# Antibody Fv design against a Planctomycetota methyltransferase-domain protein

The target is a methylated-DNA-[protein]-cysteine S-methyltransferase DNA binding domain-containing protein, or possibly one domain of it.

Target: MASTRAAEVAEVLWELKRAGKVATYTAIARRAGFSAGANGRAMKACLKTIRRDWPHLQWWRAISDDKTVKAGGEQEGHLKEIGIEPSGDPQDGRASLIVEDEAVMNWEAAEETEAAELG

Starting Fv, numbered sequentially along each chain: VH: QVQLQQPGAELVQPGTSVRLSCKASGYTFTNAIMHWVKQRPGQGLEWIGEIDPADGDTNYNEKFKTKATLTVDKSSSTAYMQLSSLTSEDSAVYYCTRALGLLGAFDYWGQGTLVTVSA VL: DIQMTQSPASLSASVGETVTITCRASGNIRNRLAWYQQKQGKSPQLLVYNANKLEDGVPSRFSGSESGTQYSLKINSLQPEDFGSYYCQHRGSYPFTFGSGTKLELK

Backbone model:
């Protein structure tokens, strides 16, 4: 069954693309008005729906709360292209990510900038 | 006030290409997604595709993927659609229209450009 | 692709009547449905977004509603300026598909 919050997550992913940033499952779900669930279960369901229904969206900007990805996977490749590199050797098929604070979305800072530009 | 300015008409030969323009004013051009819509005489509306002016990212209706090419010029706040290999099936009014946000409704529309393809 | 089945294709009504136009989505569109009015010779204008939200400046005699995958636009107390064509459009997934339209003619 498709997630009832997938459209809200899609809007958040679009915000991330415009800003050139990433965000954790928990941060995205909070922005979208719901809980990511145990081990990000609700967010994973939303992302599955998004990859099916909005295939052009940059779903890979949503990273798990533990900041790991499938080693050698599609998401890792996309993150490398924007400068987010894995660190060390993969553990159980997953790579840990080096995520600098500047790469992470900060909605409070973005809202202040937007307000200033509007005057 | 938001305005989307389109030329009123284009008369073109079969087999040629035409580039339609849509000049935006009254809002920050990169804050909204530009969409293009086709309407054949006496018929309904067809969504052609969209472009995010901030980075030029596009998404097309598969039906139009080889027919239409969307671009923007940020410096002039102008969106363009090129239609290639014109046939009589391409004779229609073409609207540009904008959406605030990824899934926003189309709140402002251009007046449309009537494209007539005749031998 | 999600199809929007819009009915009726045409409708004749008198000033003061209440009319309802419907669209049925072939799949879940998460209430991402808009209604547009197009008067002859003009571009479409947004009436309702997200199934039941009225666009600013649109008269309150227009309303949108939803039940499952069926969406309705209701026009209470029809006015002479309400005739024209009406289209639904979903934005629940790509591509964003329009209904085939309803031509509303005043008797």
């Amino acid at each position: 069954m498709a997630s009832t919050r997938a459209a809200e997550v899609a809007e958040v992913l679009w915000e991330l693309k415009r800003a050139g940033k990433v965000a954790t499952y928990t941060a995205i779900a909070r922005r979208a008005g719901f809980s990511a669930g145990a081990n990000g279960r609700a967010m994973k369901a939303c992302l599955k729906t998004i990859r099916r229904d909005w295939p052009h969206l940059q779903w890979w900007r949503a990273i798990s709360d533990d900041k790991t990805v499938k080693a050698g996977g599609e998401q890792e490749g996309h993150l490398k292209e924007i400068g987010i590199e894995p660190s060390g050797d993969p553990q159980d098929g997953r790579a840990s990510l080096i995520v600098e604070d500047e790469a992470v979305m900060n909605w409070e800072a973005a809202e202040e900038t937007e307000a200033a530009e509007l005057g | 006030q938001v305005q989307l300015q389109q030329p009123g008409a284009e008369l073109v030969q079969p087999g040629t290409s035409v580039r339609l323009s849509c000049k935006a004013s009254g809002y920050t051009f990169t804050n909204a997604i530009m969409h293009w819509v086709k309407q054949r005489p006496g018929q309904g509306l067809e969504w052609i595709g969209e472009i995010d002016p901030a980075d030029g990212d596009t998404n097309y209706n598969e039906k139009f993927k080889t027919k239409a090419t969307l671009t923007v010029d940020k410096s002039s706040s102008t969106a363009y659609m090129q239609l290639s290999s014109l046939t009589s099936e391409d004779s229609a009014v073409y609207y540009c229209t904008r959406a605030l946000g990824l899934l926003g409704a189309f709140d402002y529309w251009g007046q449309g450009t009537l494209v007539t393809v005749s031998a | 692709d999600i199809q929007m089945t819009q009915s009726p294709a045409s409708l004749s009504a008198s000033v003061g009547e209440t009319v309802t136009i419907t669209c049925r989505a072939s799949g879940n569109i998460r209430n991402r449905l808009a209604w547009y009015q197009q008067k002859q010779g003009k571009s479409p204008q947004l009436l309702v977004y997200n199934a039941n939200k009225l666009e600013d400046g649109v008269p309150s005699r227009f309303s949108g509603s939803e039940s499952g995958t069926q969406y309705s636009l209701k026009i209470n107390s029809l006015q002479p300026e309400d005739f024209g064509s009406y289209y639904c459009q979903h934005r629940g997934s790509y591509p964003f598909t329009f209904g085939s339209g309803t031509k509303l003619e005043l008797k």

All structures and binding outcomes here are computed predictions, not measurements.

## Heavy D57H + L103Q

These replacements remove a charge from CDR-H2 and make a hydrophobic CDR-H3 residue polar. The starting design, the first baseline, cannot be reliably placed on the target, so its contacts are unknown. The pair leaves a weaker predicted binder and is dropped. Placement stays uncertain, offering no explanation.

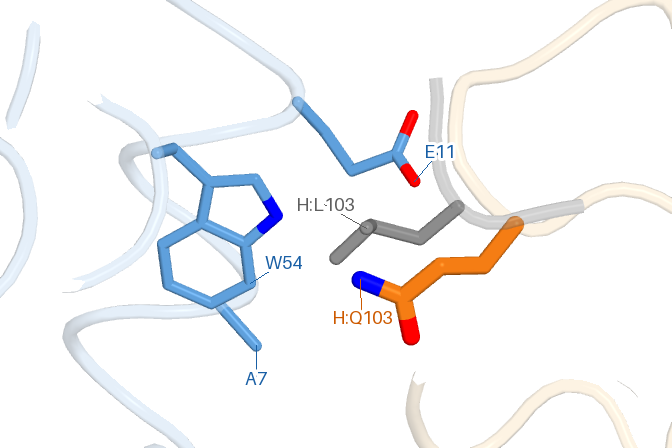
Heavy L103Q near target A7, E11 and W54, with the old side chain gray, the new one orange and target residues blue. The close-ups each come from a single predicted structure, whose polar contacts are dashed; the text goes by what most predictions agree on, which may be fewer bonds.

## Heavy D52N + G101L

CDR-H2 trades an acid for an amide and CDR-H3 gains bulk, again with no known contacts. Once these are in place, the binder is predicted to bind more loosely, and the baseline stands. No dependable pose emerges to show why.

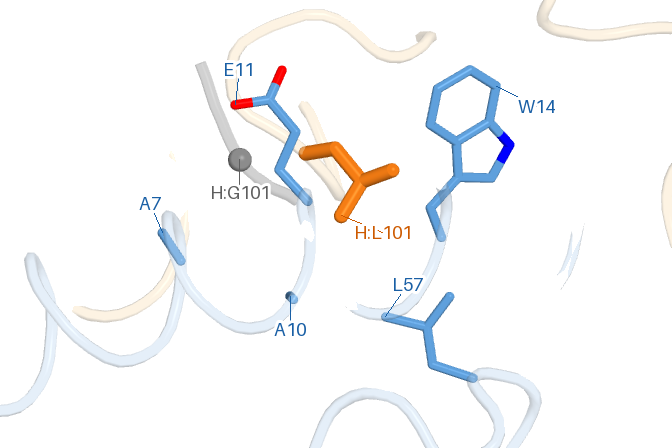
Heavy G101L near target E11 and W14, with the old binder laid onto the new pose.

## Light Y94M

A flexible methionine replaces a CDR-L3 tyrosine whose contacts are unresolved. In the model this appears to impair binding, so tyrosine stays. Its ring or hydroxyl may matter, but the pose is too uncertain to tell.

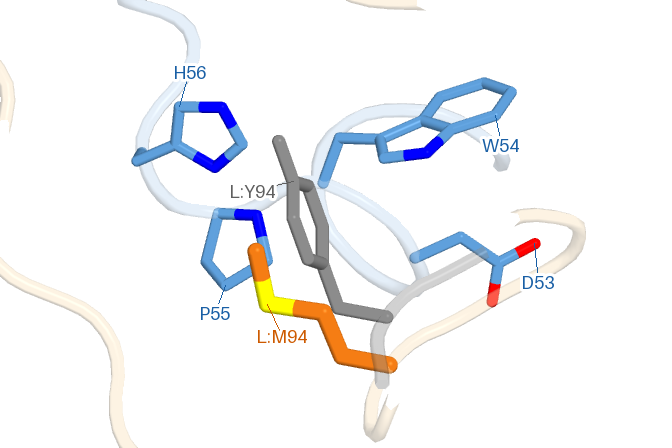
Light Y94M beside target D53, W54, P55 and H56.

## Light R30Y

A CDR-L1 arginine, also without established contacts, becomes aromatic. With R30Y, the binder is predicted to bind more tightly, and this becomes the baseline.

The complex now has a well-defined pose. Light Y30 rests against target A7, T49 and W54 and hydrogen-bonds to target R52 and D53. Tyrosine probably suits this mixed patch by combining a flat nonpolar face with a polar tip.

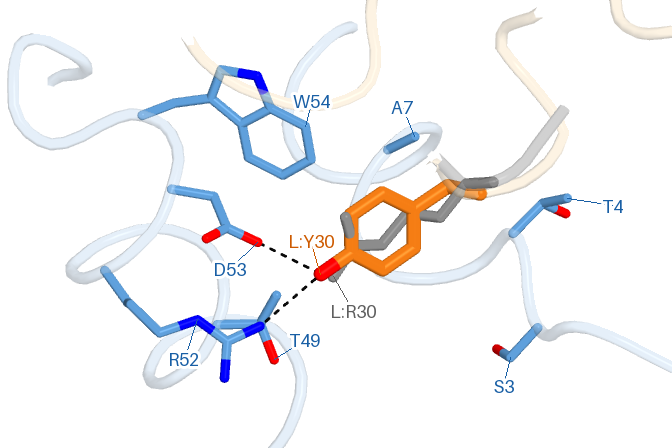
Light R30Y among target A7, T49, R52, D53 and W54.

## Heavy D57Q + light N28S + light R32Y

Heavy D57 forms a salt bridge with target K17, and light N28 grazes target A2 and S3. Light R32 lies against target A7 and pairs with target E8.

The trio leaves a weaker predicted binder and is discarded. The pose becomes unreliable. Removing charged partners from both chains is a plausible cause, though no replacement is isolated.

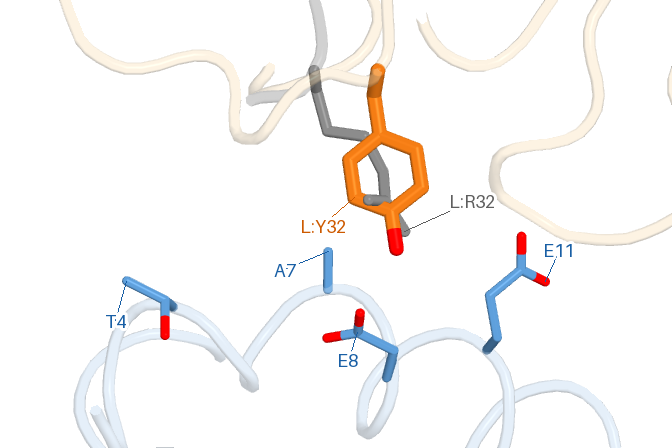
Light R32Y near target T4, A7, E8 and E11.

## Heavy D52Q

Heavy D52 hydrogen-bonds to target W14. With glutamine there, the binder is expected to bind about as before, and the baseline is unchanged. The amide keeps that bond and adds one to target K17, which perhaps only offsets losing a negative charge near a lysine.

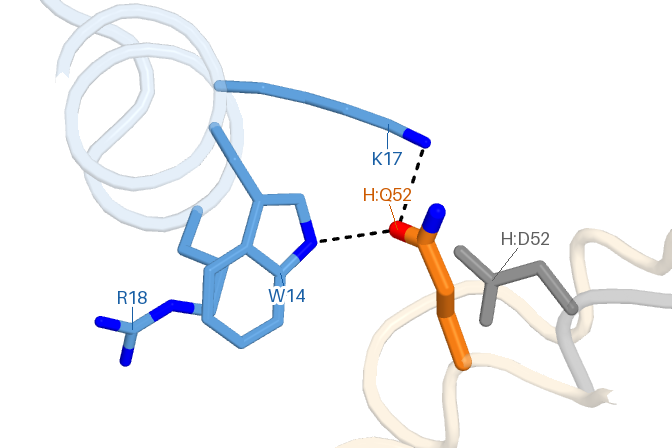
Heavy D52Q beside target W14, K17 and R18.

## Light N28R + G92F

Light N28 skims target A2 and S3, while light G92 brushes target D53 and W54. Modeling these larger residues suggests severely impaired binding, so neither is kept. The binder no longer settles into a credible pose. Phenylalanine may crowd a spot sized for glycine, but the arginine could also contribute.

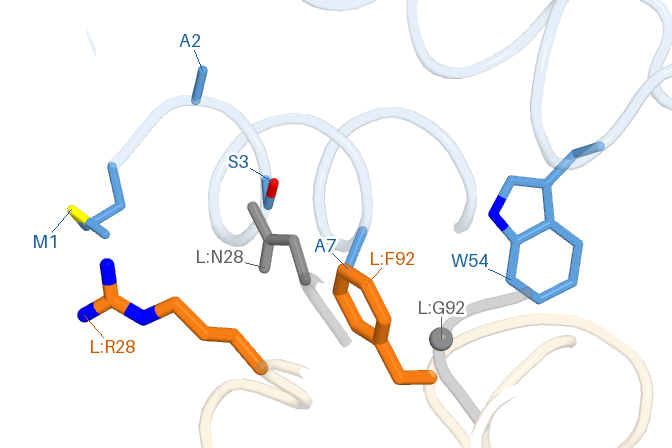
Light G92F and N28R near target A2, S3, A7 and W54.

## Heavy G101R

Heavy G101, in CDR-H3, makes only glancing contact with target E11 and W14. With G101R, predicted binding is tighter, and the baseline takes the arginine. It forms a salt bridge with target E11, likely helping by giving that helix glutamate a polar partner that glycine lacks the side chain to supply.

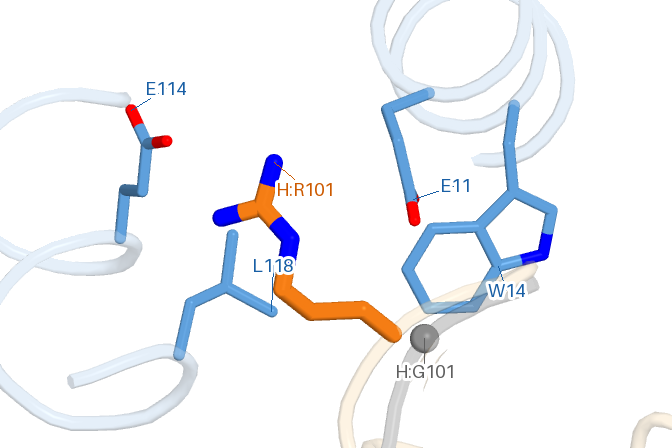
Heavy G101R with target E11, W14, E114 and L118.

## Heavy D52E + L102P

In the current baseline, heavy D52 hydrogen-bonds to target W14 and forms salt bridges with target K17 and R18. Heavy L102 nestles against target A10, W14 and L57, and its backbone bonds to target E11. The pair leaves a stronger predicted binder, and both carry forward.

Heavy E52 keeps the W14 and K17 links and leans on W14, but gives up R18. Heavy P102 contacts target E11 and W14, while the backbone bonds from heavy 102 and 103 to E11 disappear. Elsewhere, light R32 gains a salt bridge to target E11. The benefit may come from this wider rearrangement and cannot be assigned to either replacement.

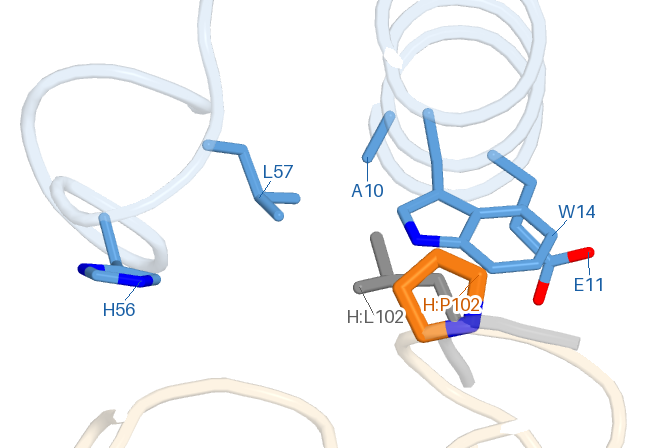
Heavy L102P near target A10, E11, W14, H56 and L57.

## Heavy L103R + light G92Q

Heavy L103 sits against target A7 and W54, and light G92 lightly contacts target D53 and W54. Once both are replaced, predicted binding is far looser, and the variant is set aside. Its placement is unreliable. A charge on a nonpolar patch, crowding at light 92, or both could be responsible.

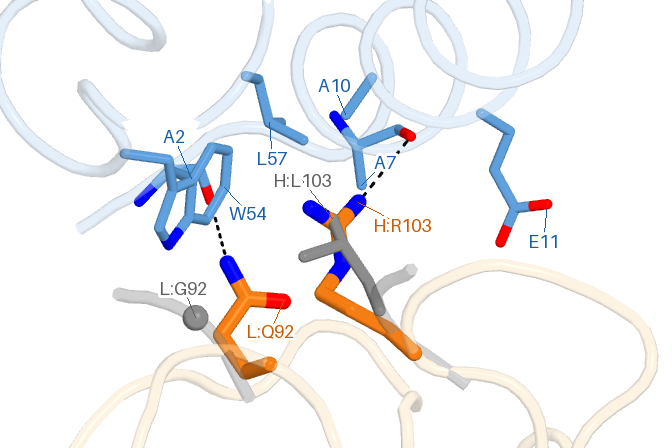
Heavy L103R and light G92Q near target A7, A10, E11, W54 and L57.

## Heavy N31D + heavy L100K + light S93P

Heavy N31, in CDR-H1, hydrogen-bonds to target R18. Heavy L100 just reaches target W14, and light S93 lies against target D53. Together the replacements appear to enhance modeled binding, and all three join the baseline.

Heavy D31 turns the R18 contact into a salt bridge, while heavy K100 stays marginal. Light P93 still meets target D53, and the neighboring light G92 backbone now bonds to target W54. Charge pairing and a stiffer CDR-L3 are both plausible contributors, though neither is tested alone.

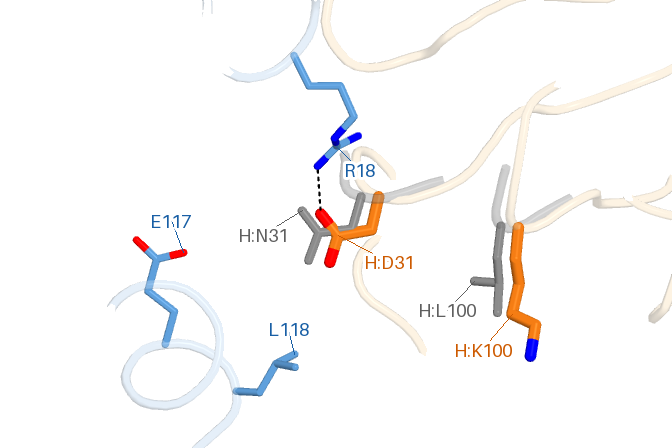
Heavy N31D and L100K with target R18, E117 and L118.

## Heavy N59T + light Y30S

Heavy N59 rests on target H56. Light Y30 covers target A7, T49, D53 and W54, with hydrogen bonds to target R52 and D53. With these replacements, the binder is predicted to bind far less tightly, so both are rejected.

Heavy T59 scarcely reaches H56, and light S30 contacts only target S3. Salt bridges from heavy R101 to target E15 and light R32 to target E8 also vanish. Given what light R30Y achieves alone, losing the ring is probably the main cost.

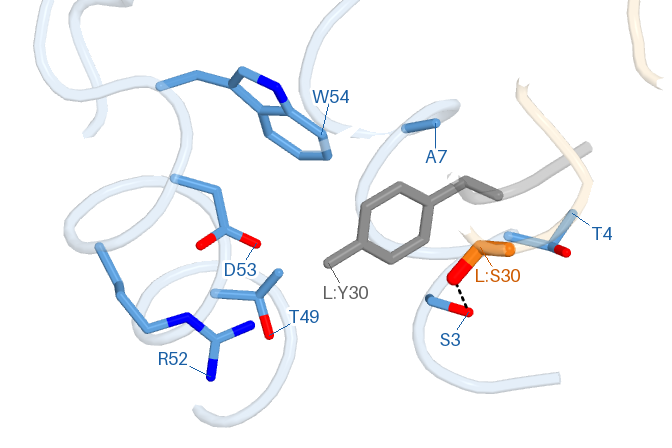
Light Y30S near target S3, A7, T49, R52, D53 and W54.

## Heavy R101S + P102I

Heavy R101 forms salt bridges with target E11 and E15 and bonds to the E11 backbone. Heavy P102 presses against target E11 and W14. The pair leaves a stronger predicted binder and becomes the baseline.

Heavy S101 hydrogen-bonds to target E11 and touches target W14. Heavy I102 keeps the proline's contacts, reaches target L57 and restores a backbone bond to E11, which proline cannot donate. These gains may outweigh the lost salt bridges, including that of light R32 to E11, suggesting that a positive charge at heavy 101 is optional.

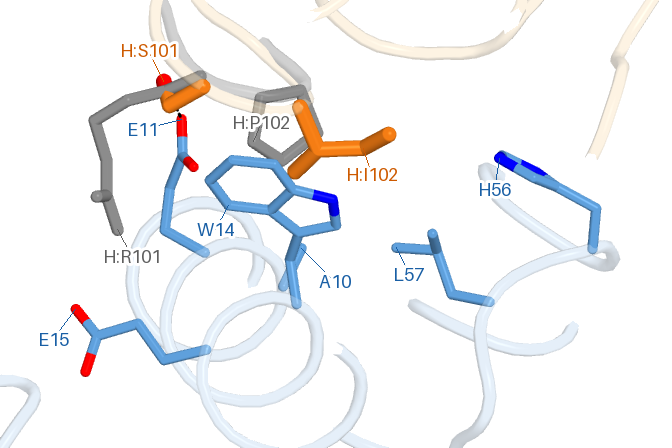
Heavy P102I and R101S near target E11, W14, E15 and L57.

## Heavy L103D + light P93I

Heavy L103 contacts target A7 and W54, and its backbone bonds to target E11. Light P93 sits against target D53. Once both are replaced, the binder is expected to bind much more loosely, and the baseline stands. No trustworthy pose remains. Aspartate probably fits poorly on a nonpolar patch beside a glutamate, though losing the proline may also matter.

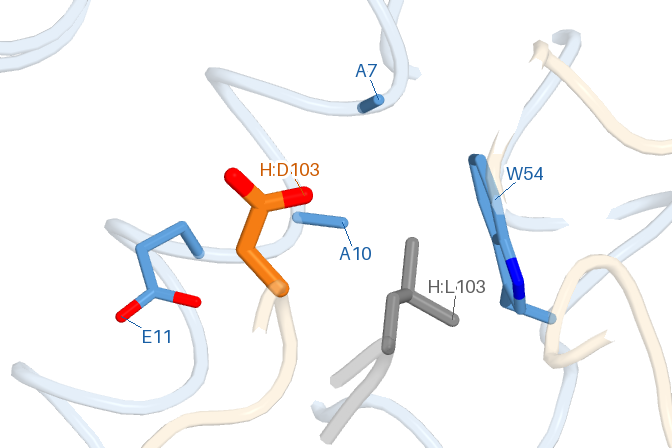
Heavy L103D near target A7, A10, E11 and W54.

## The best design

The best design carries heavy N31D + D52E + L100K + G101S + L102I and light R30Y + S93P. It has a confidently modeled interface and is predicted to bind far better than the start.

Final Fv: VH: QVQLQQPGAELVQPGTSVRLSCKASGYTFTDAIMHWVKQRPGQGLEWIGEIEPADGDTNYNEKFKTKATLTVDKSSSTAYMQLSSLTSEDSAVYYCTRAKSILGAFDYWGQGTLVTVSA VL: DIQMTQSPASLSASVGETVTITCRASGNIYNRLAWYQQKQGKSPQLLVYNANKLEDGVPSRFSGSESGTQYSLKINSLQPEDFGSYYCQHRGPYPFTFGSGTKLELK

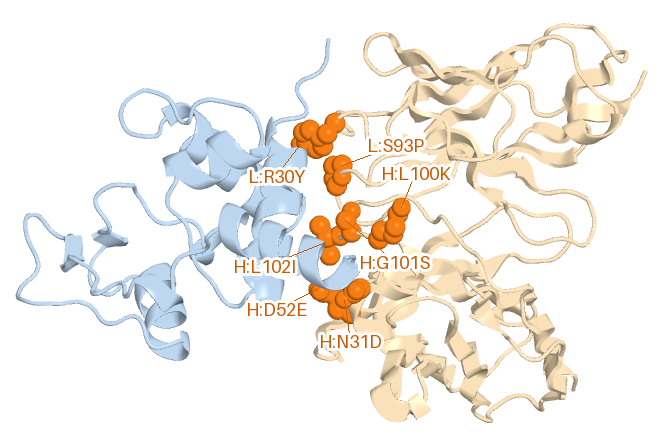
The final complex, with the target pale blue, the binder pale orange and side chains that differ from the start as orange spheres.

## What the target wants

The predictions favor tyrosine at light 30, spanning the target patch from A7 to T49 and R52–W54. They also favor hydrophobic residues at heavy 102 and 103, against target W14, L57, A7 and W54, with backbones that bond to target E11. A polar residue at heavy 101 gives E11 another partner.

Around this core, the preferred model pairs opposite charges: heavy D31 with target R18, heavy E52, D55 and D57 with target K17, and light R32 with target E8. In CDR-L3, light G92, P93 and Y94 fit against target D53, W54 and H56.

The predictions argue against removing the tyrosine at light 30 or 94. They also disfavor polar or charged residues at heavy 103, bulk at light 92 and loss of the acid at heavy 57, although those changes appear only alongside other replacements.